Side-chain recognition of a cupin domain by a nanobody

The surface covered by this nanobody (VHH) belonged to a cupin domain protein from Eubacteriales. It spanned strands, loops and a short helix, and mixed charged side chains with nonpolar ones. The structures were modelled, so every binding effect described here is a prediction and not a measurement.

Target sequence: MYRRQEDIRVRNVEHLKDGDGTLTFYDWLLPEEAPGHGKVFSKLVIPKGCSIGYHEHDGEFETYYVLSGEALVNDNGKELILHPGDMHMCQSGAGHGVRNEKEEDLVMMIMILHELSEQDKGSNQE

Starting nanobody: QVQLQESGGGLVQAGGSLRLSCAASGSTSGIDYMGWYRQAPGKQREFVAISGTTRNVPAGSVKGRFTISRDNAKNTVYLQMNSLEPEDTAVYYCNVFIAYPDYWGQGTQVTVSA

Computed backbone of the complex, before any changes:
Amino acid sequence: MYRRQEDIRVRNVEHLKDGDGTLTFYDWLLPEEAPGHGKVFSKLVIPKGCSIGYHEHDGEFETYYVLSGEALVNDNGKELILHPGDMHMCQSGAGHGVRNEKEEDLVMMIMILHELSEQDKGSNQE
Amino acid sequence: QVQLQESGGGLVQAGGSLRLSCAASGSTSGIDYMGWYRQAPGKQREFVAISGTTRNVPAGSVKGRFTISRDNAKNTVYLQMNSLEPEDTAVYYCNVFIAYPDYWGQGTQVTVSA
């Protein structure tokens, strides 16, 4: 399966997790295309002064990979600055948020994937 | 804020059928997907089926027996469960995703007797 740029689903989301401004999601996969594995598979554009508010994950984890711009991440209470090529992951049971304080748009690839259950681990005999 | 109400659970003999419903109310603009998960006693929650914007997908373990559908006008998702087996006994949870946060129902018990 493939998807060309003009067929990518675009979503504008305001005040995500009580954050500031409007964020733009470019969904390169839909949740039903990876059913039961995760819920977000997107390029995310965060304009100047916009943010994802601080939030926690339960039974899932979220990754950021910075493509351009600069990310100010609150990683479980610690501030980090990420540049293009850097990554961050918020594990289940932890929290995070991200803000763009720079003039250039912050562009990241993001995923939210489901965590394996104890039943799933046992079934795989891994 | 979104509230979910599941219904349609109950006790049924093996080979029987049930139809679960889940109605979403509140700030329901922009629902991305609706779906069903289940949790049997002493086990972790597992995927049952998803109704997305382009298609519906059952888990491999229930394919051919369970069918998910939804009525977008009513913000309601349905799970038609046929040829029920004792192994299908679980609490069935509705799950709804709007933009980024998801929402979970309180669960409805399905018990399949031999």

Residues are numbered sequentially along each chain, without an antibody numbering scheme. Each mutant was made from the current lead, the best design up to that point, and compared with it.

Mutant 1. Arg55Lys, in CDR2, was predicted to be neutral. Arginine had rested against target Glu32, and lysine did the same. Both offer a long, positively charged side chain to this acidic part of the target. The starting design remained the current lead.

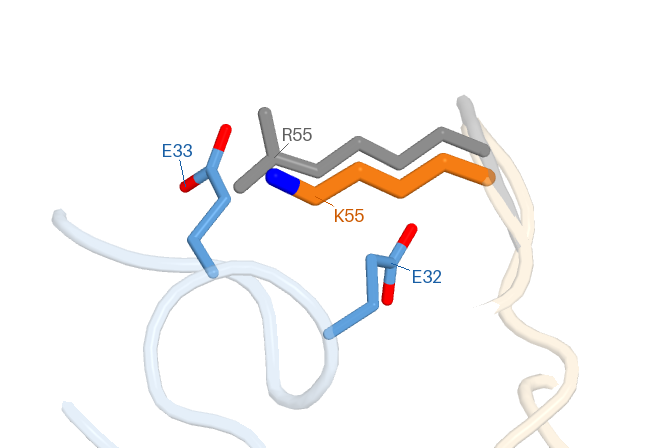
Arg55Lys beside target Glu32 and Glu33, with the old side chain gray, the new one orange and target residues blue. Here and below, any dashes link polar atoms that lie close in one sampled model; the text counts only contacts that most of the models share.

Mutant 2. Pro101Asp, in CDR3, made the nanobody more likely to bind, by the model. Proline had only grazed target Leu16 and Lys17, whereas aspartate formed a salt bridge with Lys17. Binder Tyr100 also gained contact with target Val40, while Ala99 lost its backbone hydrogen bond to target Arg11. The new charge pair probably outweighed that loss, and this mutant became the current lead.

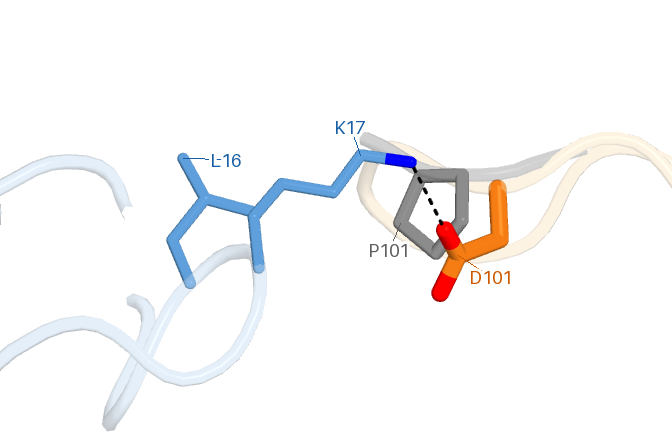
Pro101Asp with target Leu16 and Lys17.

Mutant 3. Phe97Trp, also in CDR3, was predicted to be deleterious and was discarded. Phenylalanine had lain against target Lys39 and Val40. The larger indole kept Lys39 but exchanged Val40 for Pro31, and binder Tyr33 lost its own contact with Lys39. The extra bulk apparently disturbed the fit around the lysine.

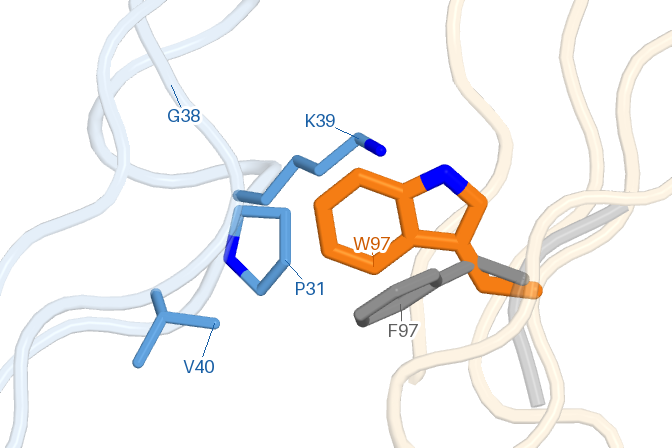
Phe97Trp among target Pro31, Gly38, Lys39 and Val40.

Mutant 4. For Ala99Gly in CDR3, the prediction was neutral. Alanine had made only marginal contact with target Arg11, and glycine restored the backbone hydrogen bond to it. Greater loop flexibility may have offset that bond. Alanine was retained.

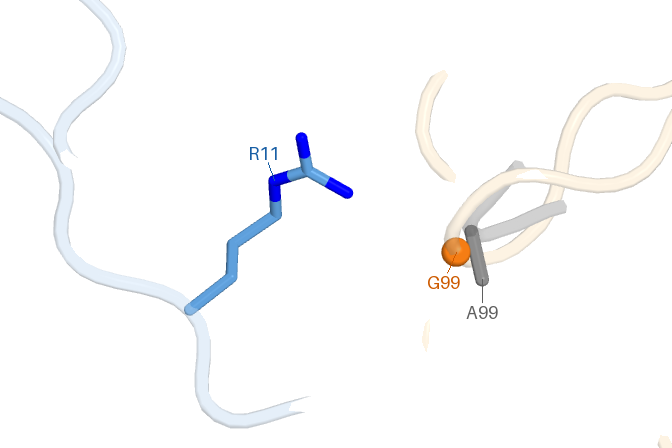
Ala99Gly next to target Arg11.

Mutant 5. With Phe97His, the nanobody was less likely to bind, by the model. The smaller, more polar ring left target Val40 and scarcely reached Lys39, and binder Tyr100 lost contact with Val40 too. Histidine seemed a poor cover for this nonpolar patch, and phenylalanine stayed.

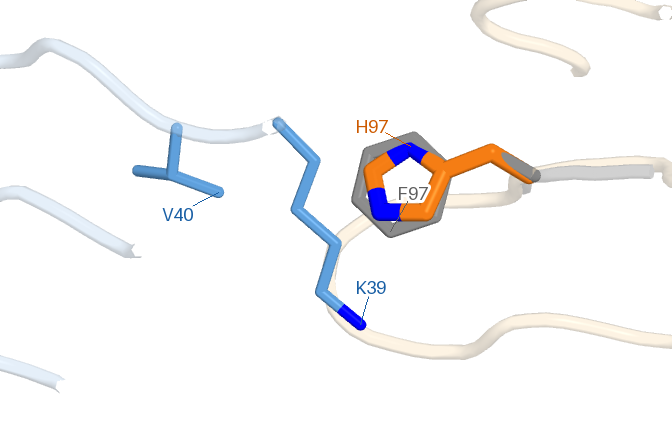
Phe97His with target Lys39 and Val40.

Mutant 6. Ala99Gln was predicted to be neutral and was not adopted. Alanine had brushed target Arg11, and the longer glutamine merely brushed Arg11 and Val13. Elsewhere, binder Arg55 lost contact with target Glu33. Together with the glycine result, this suggested that the side chain at position 99 contributed little.

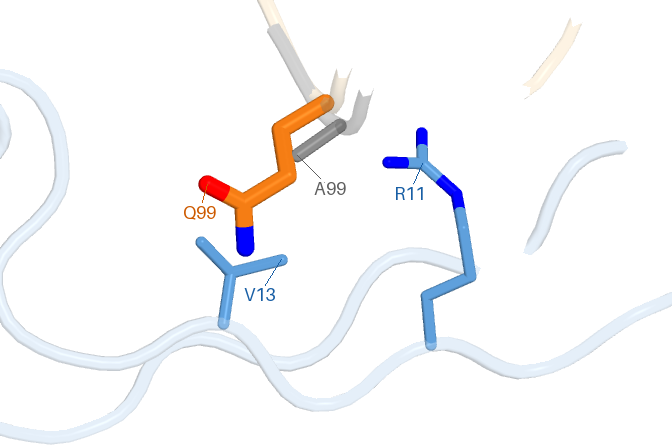
Ala99Gln near target Arg11 and Val13.

Mutant 7. Ile50Trp, in CDR2, was predicted to be strongly deleterious. Isoleucine had nestled against target Pro31 and Glu32 in the short helix. With tryptophan, no reliable binding pose emerged, so its contacts could not be interpreted. The indole was plausibly too large for the space, and the mutation was dropped.

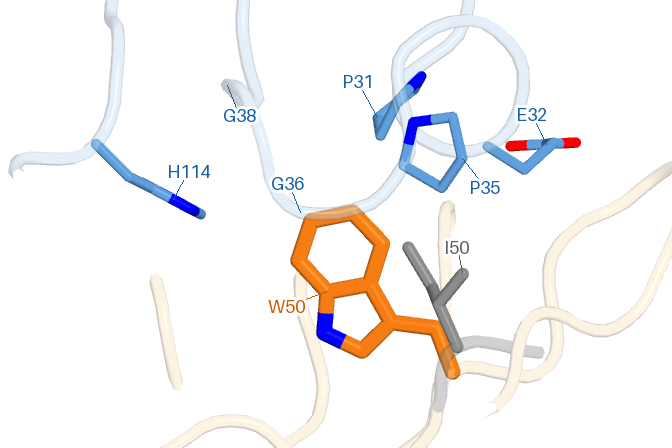
Ile50Trp with target Pro31, Glu32, Pro35, Gly36 and His114.

Mutant 8. Thr53Ser, in CDR2, left the nanobody about as likely to bind, by the model. Like threonine, serine formed side-chain and backbone hydrogen bonds with target Glu32. The hydroxyl was preserved and the methyl group appeared dispensable. The current lead kept threonine.

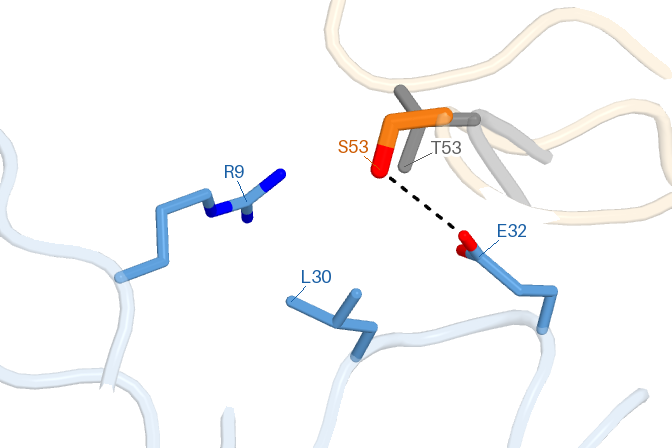
Thr53Ser beside target Arg9, Leu30 and Glu32.

Mutant 9. Ile50Tyr was predicted to be deleterious. Tyrosine kept isoleucine's contact with target Pro31, hydrogen-bonded to its backbone and reached His114, but left Glu32, and the pose shifted. In the binder framework, Tyr37 gained contacts with target Gly59 and Glu60, and Arg45 with Asp58, while Phe47 came away from Pro35 and Gly36. As with tryptophan, a large ring seemed incompatible with the original seating, so isoleucine stayed.

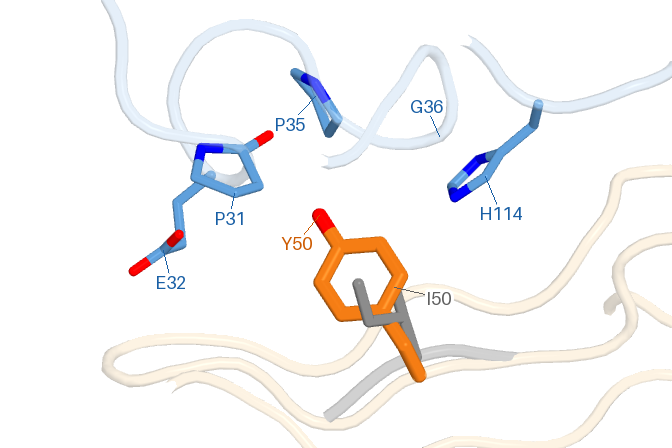
Ile50Tyr near target Pro31, Glu32, Pro35, Gly36 and His114, with the old binder laid onto the new pose.

Mutant 10. Arg55Lys, now made alongside Asp101, was predicted to be beneficial and was carried forward. Lysine kept arginine's contacts with target Glu32 and Glu33 but lacked its hydrogen bond to the Glu32 backbone. Binder Gln44 gained contact with target Ser117. These changes did not readily explain the gain, and the earlier neutral result argued against a general preference for lysine.

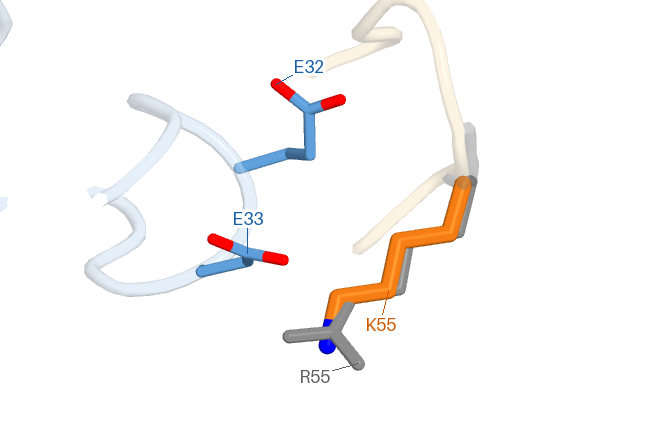
Arg55Lys with target Glu32 and Glu33.

Mutant 11. Tyr33Asp, in CDR1, left the nanobody less likely to bind, by the model. Tyrosine had spanned target Pro31 and Lys39. Aspartate touched only Pro31 and brought a negative charge close to target Glu32, so lost packing and repulsion may both have contributed. Tyrosine was retained.

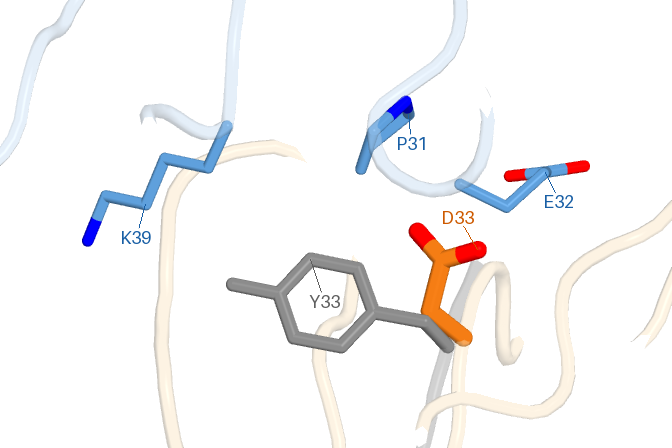
Tyr33Asp among target Pro31, Glu32 and Lys39.

Mutant 12. The prediction for Tyr100Phe, in CDR3, was beneficial. Tyrosine had hydrogen-bonded to target Glu62 and reached Ile110 and Ile112. Phenylalanine gave up those contacts, kept Leu16, Phe25 and Val40, and added Arg11, Val13 and a backbone hydrogen bond to Lys17. Binder Asp32 also gained a salt bridge with target Arg11 and no longer lay close to target Glu32. Removing the hydroxyl may have let the ring settle better in this largely nonpolar site. This mutant became the current lead.

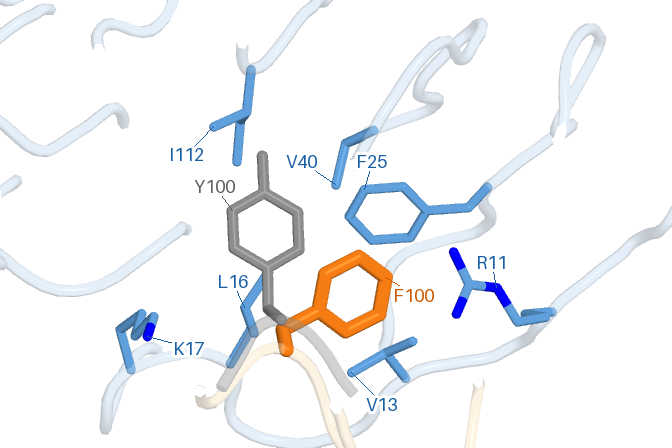
Tyr100Phe surrounded by target Arg11, Val13, Leu16, Lys17, Phe25, Val40 and Ile112.

Mutant 13. Asp32Arg, in CDR1, was predicted to be deleterious and was set aside. Aspartate had formed salt bridges with target Arg9 and Arg11, whereas arginine placed a like charge against Arg11. A new salt bridge to target Asp27, and a hydrogen bond from binder Thr53 to target Arg9, apparently could not compensate.

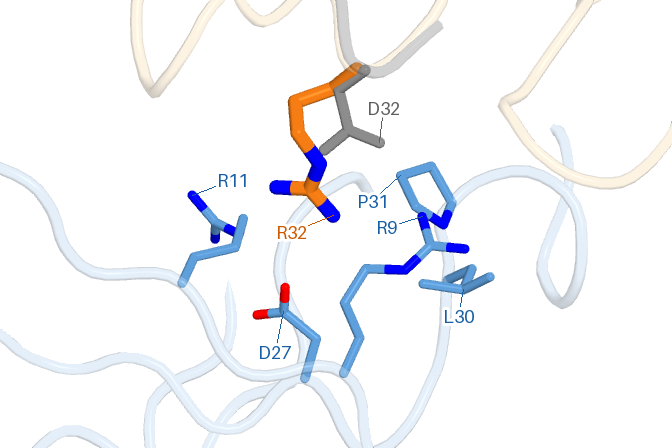
Asp32Arg with target Arg9, Arg11, Asp27, Leu30 and Pro31.

Mutant 14. By the model, the Asp32Ser mutant was less likely to bind. Serine lost the salt bridges and made only glancing contact with target Arg9 and Pro31. Because it introduced no repulsion, the result suggested that the negative charge itself was valuable. Aspartate stayed.

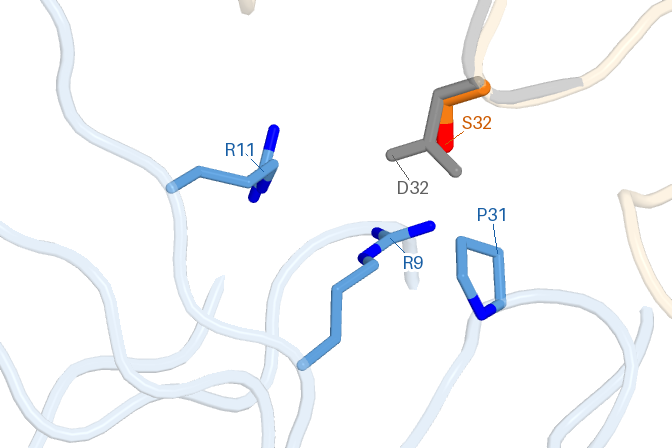
Asp32Ser near target Arg9, Arg11 and Pro31.

Mutant 15. Asp32Glu was predicted to be neutral. Glutamate preserved the salt bridges with target Arg9 and Arg11 and added contact with Pro31. Charge seemed to matter more than length here, and the current lead was unchanged.

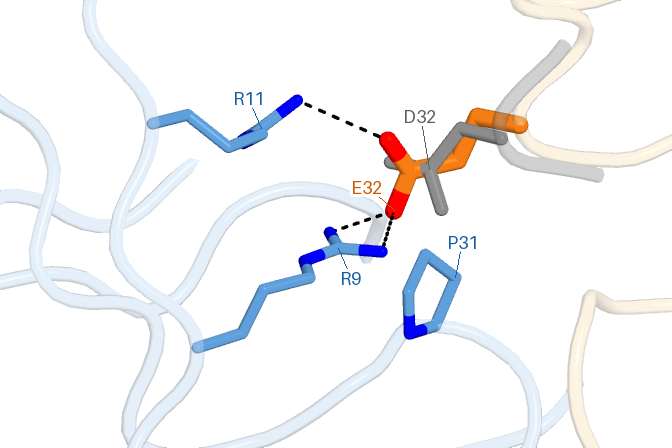
Asp32Glu with target Arg9, Arg11 and Pro31.

Mutant 16. Phe97His, now made in the current lead carrying Lys55 and Phe100, was predicted to be deleterious. Histidine held target Lys39 this time but again lost Val40. Every replacement tried at this position gave up the valine, which pointed to that contact as phenylalanine's advantage. The mutation was not kept.

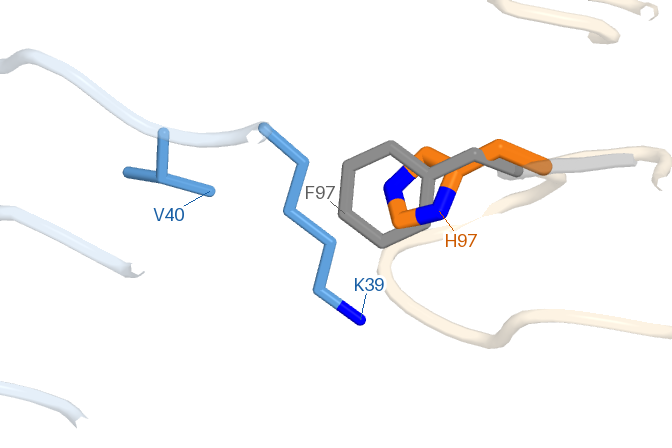
Phe97His beside target Lys39 and Val40.

The best design overall was mutant 12, which combined Arg55Lys, Tyr100Phe and Pro101Asp. By the model, it was far more likely to bind than the starting nanobody, and its interface was predicted with confidence.

Final nanobody: QVQLQESGGGLVQAGGSLRLSCAASGSTSGIDYMGWYRQAPGKQREFVAISGTTKNVPAGSVKGRFTISRDNAKNTVYLQMNSLEPEDTAVYYCNVFIAFDDYWGQGTQVTVSA

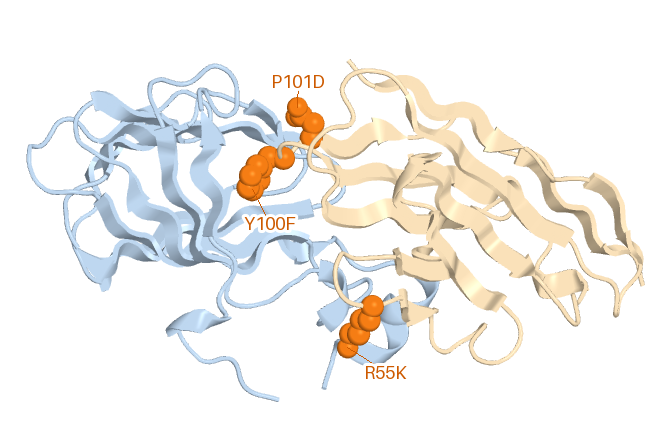
The final complex, with the target pale blue, the binder pale orange and side chains that differ from the start as orange spheres.

The predictions favored acidic binder residues opposite the target's basic ones: aspartate or glutamate at position 32 for Arg9 and Arg11, and aspartate at 101 for Lys17. Binder Asp102 also paired with target Lys39, although it lay near target Glu60 and was never varied. Facing the acidic helix, the binder could carry threonine or serine at 53 and lysine or arginine at 55, with lysine ahead in one background only. Position 99 tolerated each side chain tried.

For packing, the predictions favored binder Phe100 in the site lined by target Val13, Leu16, Phe25 and Val40, Phe97 against Lys39 and Val40, Tyr33 across Pro31 and Lys39, and a compact Ile50 against the helix. They disfavored large aromatic rings at 50, tryptophan or histidine at 97, aspartate at 33, and loss or reversal of the negative charge at binder position 32.